User: The target is a bacterial PilZ domain-containing protein, and the binder is a nanobody.

Target sequence: MGEMTQSLEISGVLVNENADSIPCKLVHVSEKGYLEIYTLDPVALGSRFQLVIQTPKIRTGLKVTSVRELGDSYHVEALPEESAMSIKAKIVEQKVRGFLK

Starting nanobody: DVQLVESGGGLVQAGGSLGLSCAASGTLGFPSRVGWYRQAPGKQREMVATSTSVGRTTYADSAKGRFTISRDNAKNTVYLQMNSLKPEDTAVYYCNYRVLRSTGELEDYWGQGTQVTVSS

In silico complex, binder last:
């Protein structure tokens, strides 16, 4: 059986109100409507960012609802302003386009 | 497999300048952080400067205003321009590359180091 759910590997950037950029990787869009993200830099619980992904093109506000430190990286859960289902649909469509090149 | 090769080290008089280069073999991942670290005799390795794959930079206090990290993603190369060098900057300088995996783990790569010697 192995993998029951395949992780996403979508590169992005979290941009805060001070124009600081934090590189990140979106790895899961939850059925409960939140995103799971890994970052290289610390992210504070309750903080707000714009999530920017180039491919597929996504730009949405996020509110950080959970942070777990993993040594030199961080596991982050966040609620997006754009619905999680809409975000997932864009990602799925992009994967189909890449496969059919 | 990424291999890192530093170059540009050497002997320089205090007040002088040196540019270091770090060429990476293989594809640099994203998101990633590249950095320069140094180790003087009898001391622990310390961060000098880092740059993320989106260009966010961080400098040690000892390097601010004198050193500049940059990267050329097309050439898989990271640079450290060192100005106003002091004898205290004498150390082996190491290039480091870290890649964030989708598991949340970091893959770490180090070069062999290049000697920088600053004479009075």
């Amino acid at each position: 059986m192995g993998e029951m759910t395949q992780s996403l590997e979508i590169s992005g950037v979290l941009v805060n109100e001070n124009a600081d950029s934090i590189p990140c990787k979106l790895v899961h869009v939850s059925e409960k409507g939140y995103l799971e993200i890994y970052t290289l830099d610390p992210v504070a619980l309750g903080s707000r960012f714009q999530l920017v992904i180039q491919t597929p093109k996504i730009r949405t506000g996020l509110k950080v609802t959970s942070v777990r430190e993993l040594g030199d990286s961080y596991h982050v859960e966040a609620l997006p302003e754009e619905s999680a289902m809409s975000i997932k649909a864009k990602i799925v469509e992009q994967k189909v386009r890449g496969f059919l090149k | 497999d990424v291999q890192l090769v530093e170059s540009g080290g050497g002997l320089v008089q205090a007040g002088g300048s040196l540019g270091l280069s770090c060429a990476a073999s293989g594809t640099l991942g994203f998101p990633s952080r590249v950095g320069w670290y140094r180790q003087a005799p009898g001391k622990q390795r310390e961060m000098v400067a880092t740059s993320t794959s989106v260009g966010r930079t961080t400098y040690a206090d000892s390097a601010k205003g004198r050193f500049t990290i940059s990267r050329d993603n097309a050439k898989n190369t990271v640079y450290l321009q060192m100005n106003s060098l002091k004898p205290e900057d004498t150390a082996v300088y190491y290039c480091n590359y870290r890649v964030l995996r989708s598991t949340g783990e970091l893959e770490d790569y180090w070069g062999q180091g290049t000697q920088v010697t600053v004479s009075s």

Where does the nanobody sit?

Model: It covers target strands bearing S11, P23 to K25, Y38 and S73, plus loop residues including L40, D41 and D72. Numbering is sequential along each chain, not by an antibody scheme. All structures and binding effects here are computed predictions, not laboratory measurements.

User: Call the best design so far the reference, and make each substitution on it. What does binder R98D in CDR3 do?

Model: Predicted affinity decreases. R98 forms a salt bridge with target D72, whereas the aspartate design cannot be placed reliably. Putting like charges together is a plausible cause.

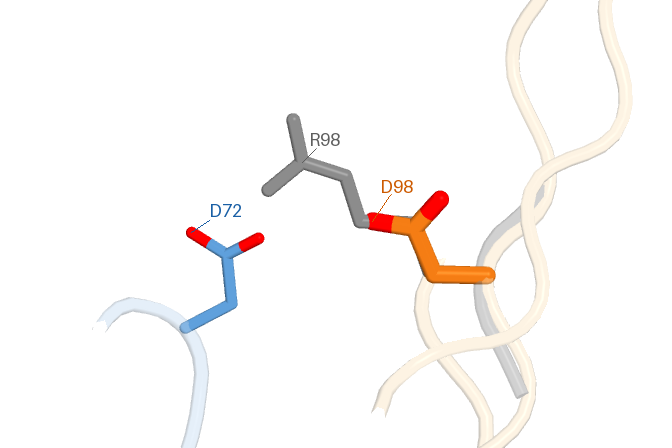
R98D beside target D72, with the old side chain gray, the new one orange and target residues blue. Here and below, any dashes link polar atoms that lie close in one sampled model; the discussion ignores those that don't recur across predictions.

User: And L100E, also in CDR3?

Model: It is expected to reduce affinity. L100 rests against target Y38, T39 and L40, and its backbone hydrogen-bonds to K25. Glutamate yields no dependable pose, suggesting that this largely nonpolar patch disfavors a charge.

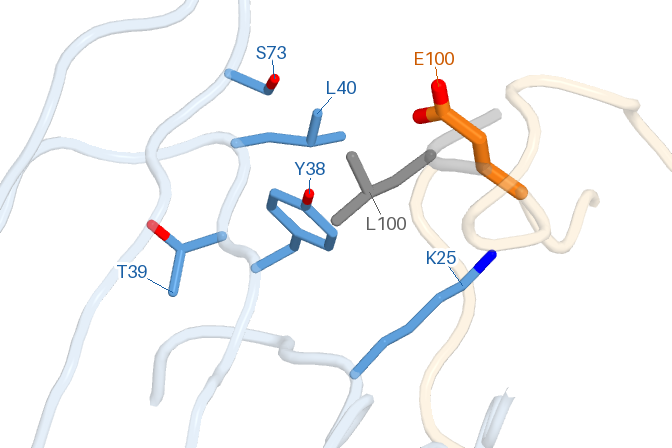
L100E with target K25, Y38, T39, L40 and S73.

User: What about R101L next door?

Model: The modelled interface improves, making this the reference. Either residue only grazes target K25 and Y38, so local contacts do not explain the gain. Elsewhere, binder F30 adds a backbone hydrogen bond to target S11.

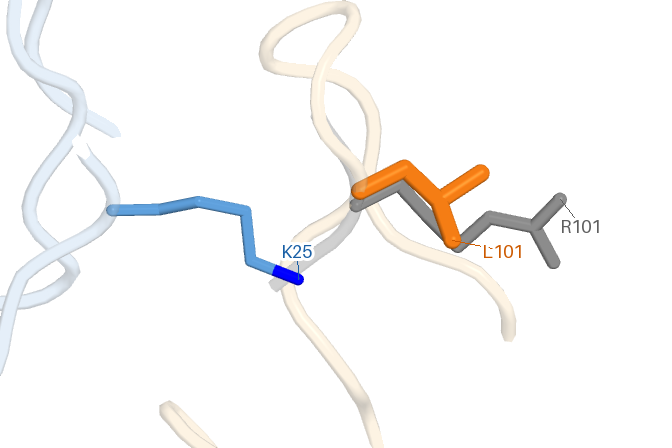
R101L near target K25.

User: How does F30V in CDR1 fare?

Model: Predicted affinity is far lower. Besides its backbone bond, F30 lies against target S11 and P23. With valine, the binding position becomes uncertain; the smaller side chain probably cannot cover that surface.

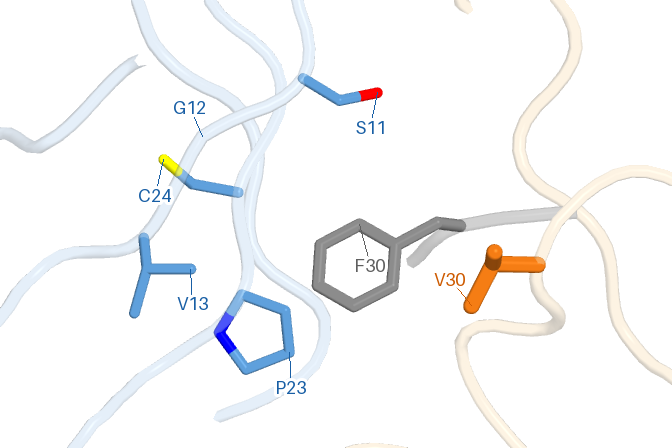
F30V laid onto the earlier pose, with target S11, G12, V13, P23 and C24.

User: What happens with G104Q in CDR3?

Model: The modelled interface deteriorates sharply. The G104 backbone hydrogen-bonds to target S73, and no convincing arrangement emerges with glutamine. That close approach may require glycine's small size or flexibility.

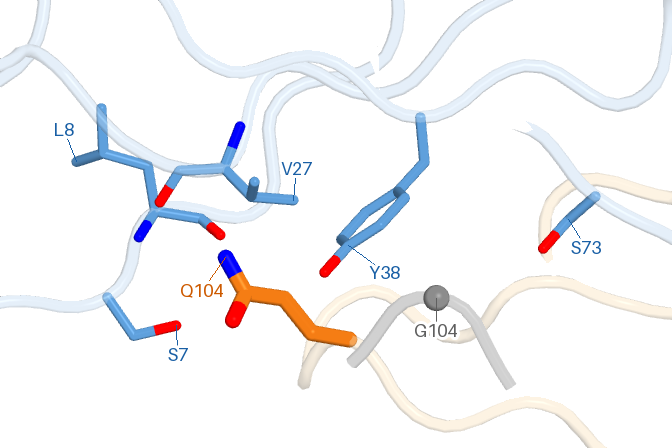
G104Q laid onto the earlier pose, with target S7, L8, V27, Y38 and S73.

User: And R98N?

Model: It is predicted to be very harmful. Neutral asparagine cannot reproduce the salt bridge to target D72, and the pose is unreliable. Repulsion alone therefore seems insufficient to explain this position; arginine's reach or positive charge may matter.

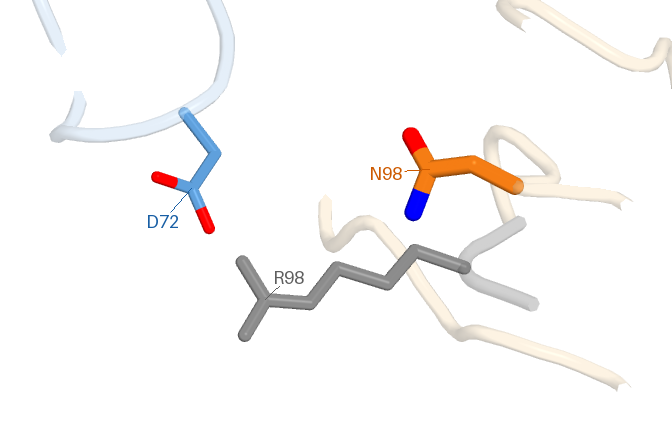
R98N beside target D72.

User: What does G104E do?

Model: Predicted affinity decreases greatly. Where glycine bonds to target S73, glutamate leaves the placement unresolved. Neutral glutamine behaves similarly, which points to bulk or backbone shape more than charge.

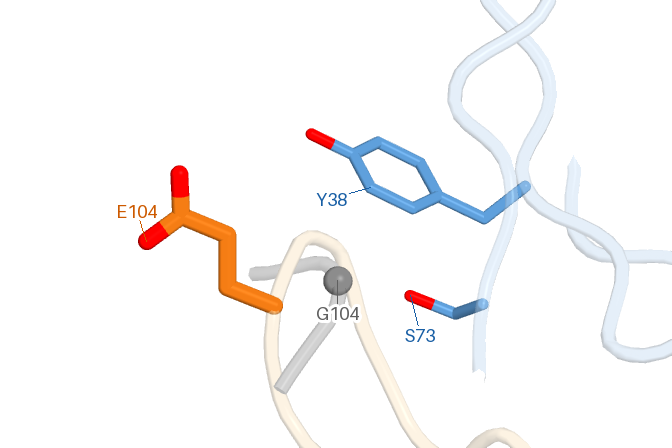
G104E with target Y38 and S73.

User: What about P31N in CDR1?

Model: It is expected to enhance affinity and joins the reference. Proline contacts target P23, C24, K25 and L40. Asparagine keeps C24 and K25 while hydrogen-bonding to S11 and the C24 backbone, so its amide appears to suit these strands. Binder F30 also reaches target V13, although the backbone bonds from binder F30 and L100 disappear.

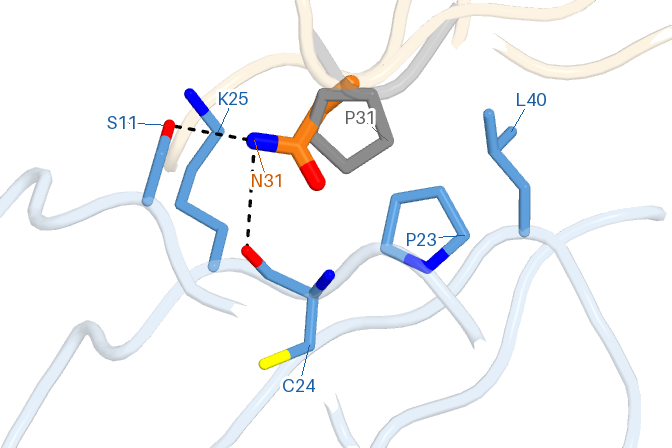
P31N with target S11, P23, C24, K25 and L40.

User: And L106I in CDR3?

Model: Predicted affinity is higher, and the substitution is kept. Isoleucine retains leucine's contacts with target D72 and S73 and adds L40, perhaps because it branches nearer the backbone. Meanwhile, binder F30 gains target V52 and Q54, and binder N31 trades C24 and K25 for packing against S11.

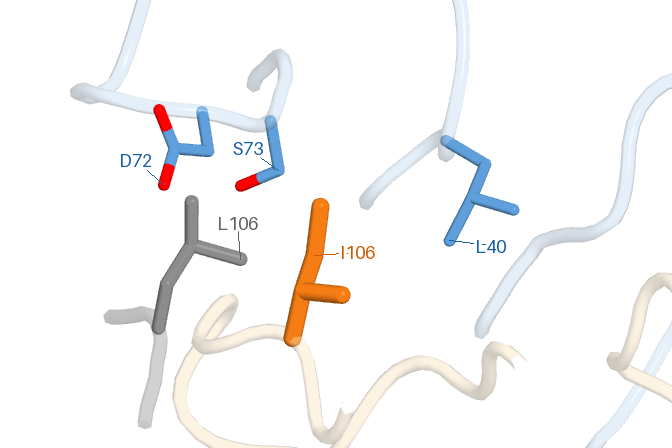
L106I with target L40, D72 and S73.

User: How does R33I in CDR1 compare?

Model: The modelled interface deteriorates severely. Both residues touch target P23 and L40, but only arginine forms a salt bridge with D41 and a hydrogen bond to the S21 backbone. Nonpolar contact apparently cannot replace these.

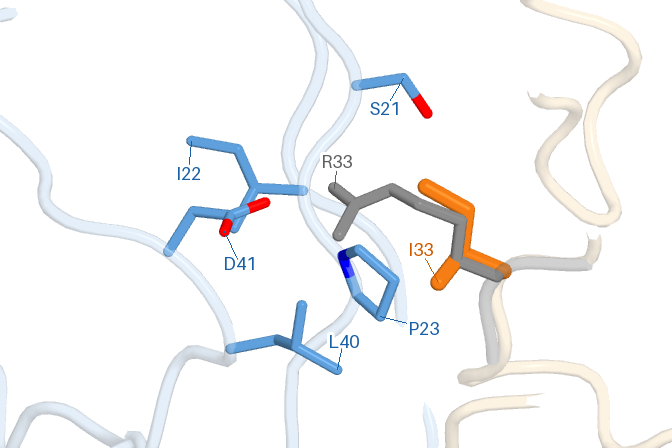
R33I with target S21, I22, P23, L40 and D41.

User: What about T103S in CDR3?

Model: Predicted affinity is essentially unchanged, so the reference keeps threonine. Both residues merely brush target Y38, suggesting that threonine's methyl group contributes little.

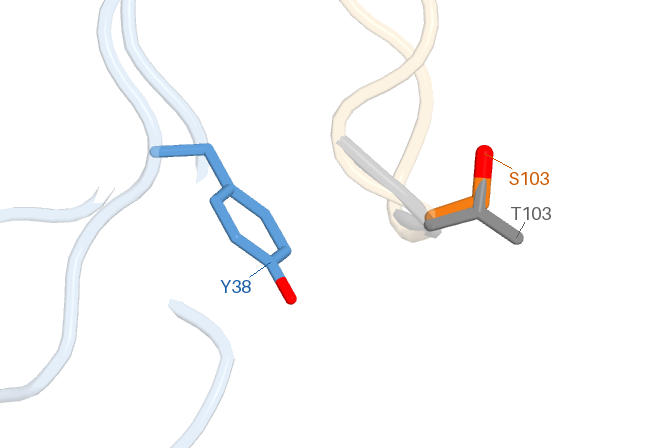
T103S near target Y38.

User: And S32R in CDR1?

Model: It is expected to reduce affinity greatly. Serine hardly reaches target P23, yet arginine leaves no trustworthy pose. The contacts offer little explanation, though there may be no room for a long side chain.

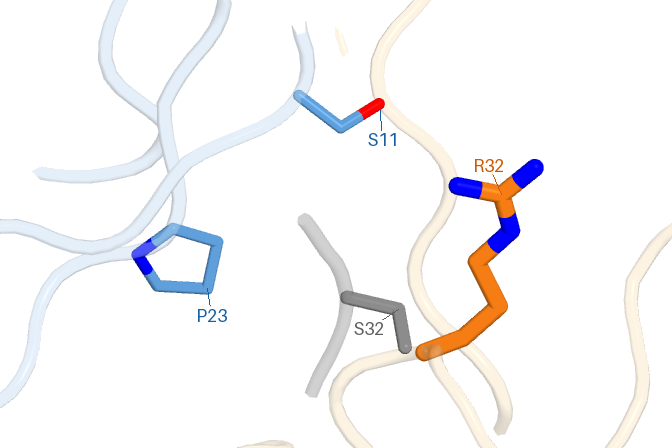
S32R laid onto the earlier pose, with target S11 and P23.

User: What does I106F do?

Model: Predicted affinity is lower. Phenylalanine keeps target L40 and D72 but loses S73, and binder R33 loses contact with L40. The flat ring probably fits less well than a branched aliphatic group.

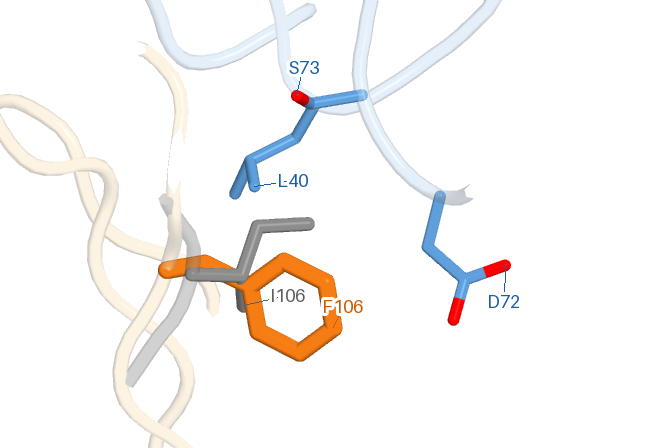
I106F with target L40, D72 and S73.

User: What about N31P, restoring the starting residue?

Model: It is predicted to be very harmful. The hydrogen bond to target S11 goes, and proline finds no lasting contact. Binder F30 also loses target G12, V13 and V52, so asparagine may help position its neighbor.

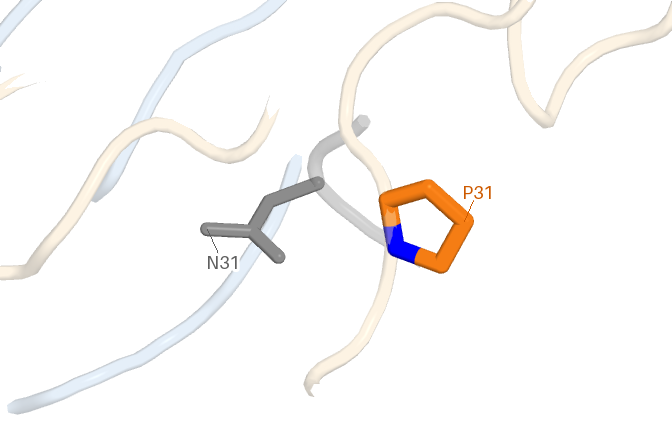
N31P, with the old binder laid onto the new pose.

User: And T103W?

Model: Predicted affinity decreases. Threonine only skims target Y38, whereas tryptophan lies against S7, V27 and Y38. Binder S102 loses its packing with target E9 and K25 but gains a hydrogen bond to E9. These mixed changes do not clearly explain the decline.

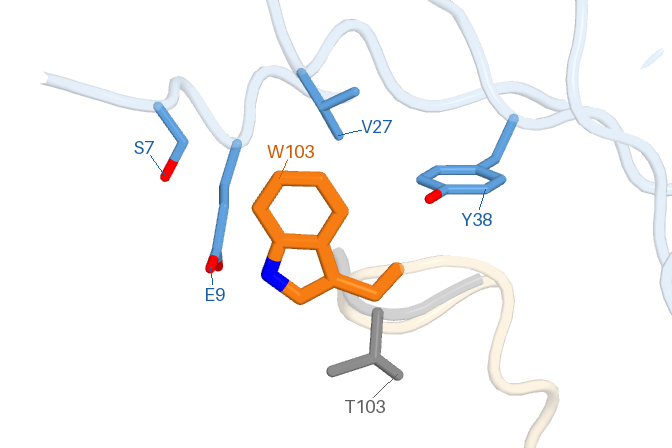
T103W with target S7, E9, V27 and Y38.

User: How does T52M in CDR2 fare?

Model: The modelled interface deteriorates. Methionine still touches target S21 and P23 but lacks the hydroxyl that bonds to S21. Binder R56 also loses target V15 and its bonds to the N16 and D20 backbones, suggesting that the longer side chain unsettles CDR2.

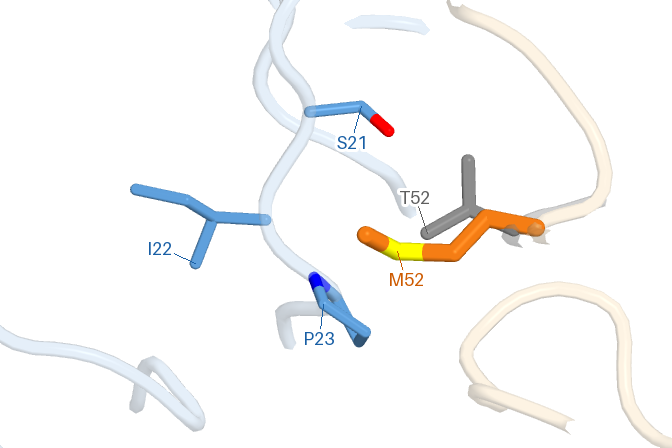
T52M with target S21, I22 and P23.

User: What happens with R98Y?

Model: Predicted affinity is much lower. In this reference, R98 leans on target L40 without the earlier salt bridge. Tyrosine also contacts L40, but the nanobody shifts, and its F30 loses target G12, V52 and Q54. Arginine's long, flexible, charged side chain may help maintain the overall orientation.

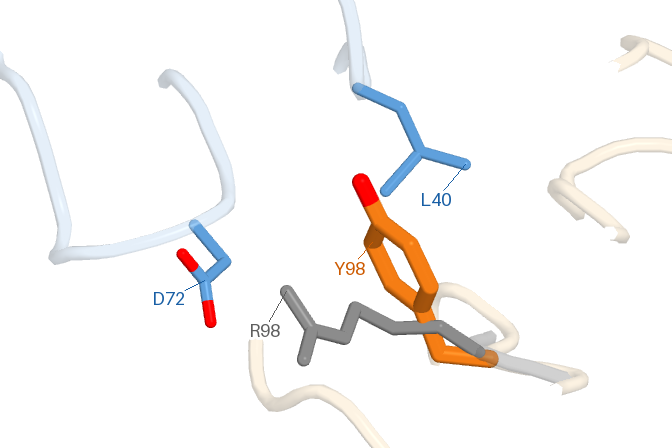
R98Y with target L40 and D72, the old binder laid onto the new pose.

User: And L100V?

Model: It is predicted to be helpful and enters the reference. Valine keeps leucine's contacts with target C24, Y38 and L40 but drops T39, while binder R33 loses L40. A compact nonpolar group may fit more easily, though the contacts alone do not account for the gain.

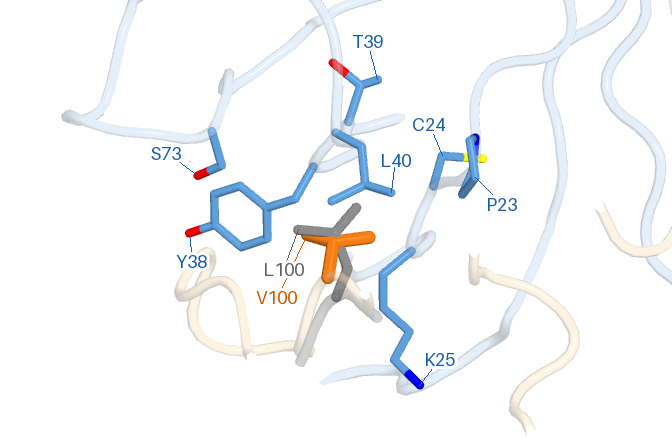
L100V with target P23, C24, K25, Y38, T39, L40 and S73.

User: Which design is best overall?

Model: P31N/L100V/R101L/L106I, which has a confidently modelled interface and far higher predicted affinity than the start.

Its sequence: DVQLVESGGGLVQAGGSLGLSCAASGTLGFNSRVGWYRQAPGKQREMVATSTSVGRTTYADSAKGRFTISRDNAKNTVYLQMNSLKPEDTAVYYCNYRVVLSTGEIEDYWGQGTQVTVSS

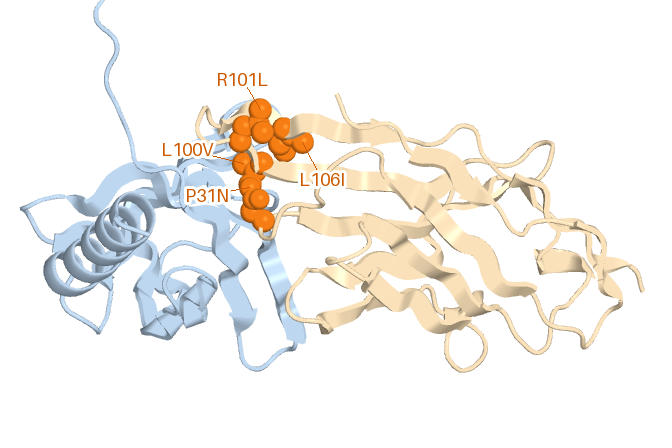
The final complex, with the target pale blue, the binder pale orange and substituted side chains as orange spheres.

User: What does this target want from a binder?

Model: In CDR1, the predictions favor a large aromatic F30 against target S11 to V13 and V52 to Q54, an N31 amide bonding to S11, and a positive R33 paired with D41. In CDR2, they favor the small hydroxyl-bearing T52 beside target S21. Binder R56 bonds to nearby target backbone, though no substitution tests it.

In CDR3, they favor arginine at 98, leucine over arginine at 101, glycine at 104 against target S73, and branched nonpolar V100 and I106 around target L40.

They disfavor replacing binder R98 or G104, an acid at 100, valine at 30, proline at 31, losing the polar contacts at 33 or 52, and adding bulk at 32, 103 or 106.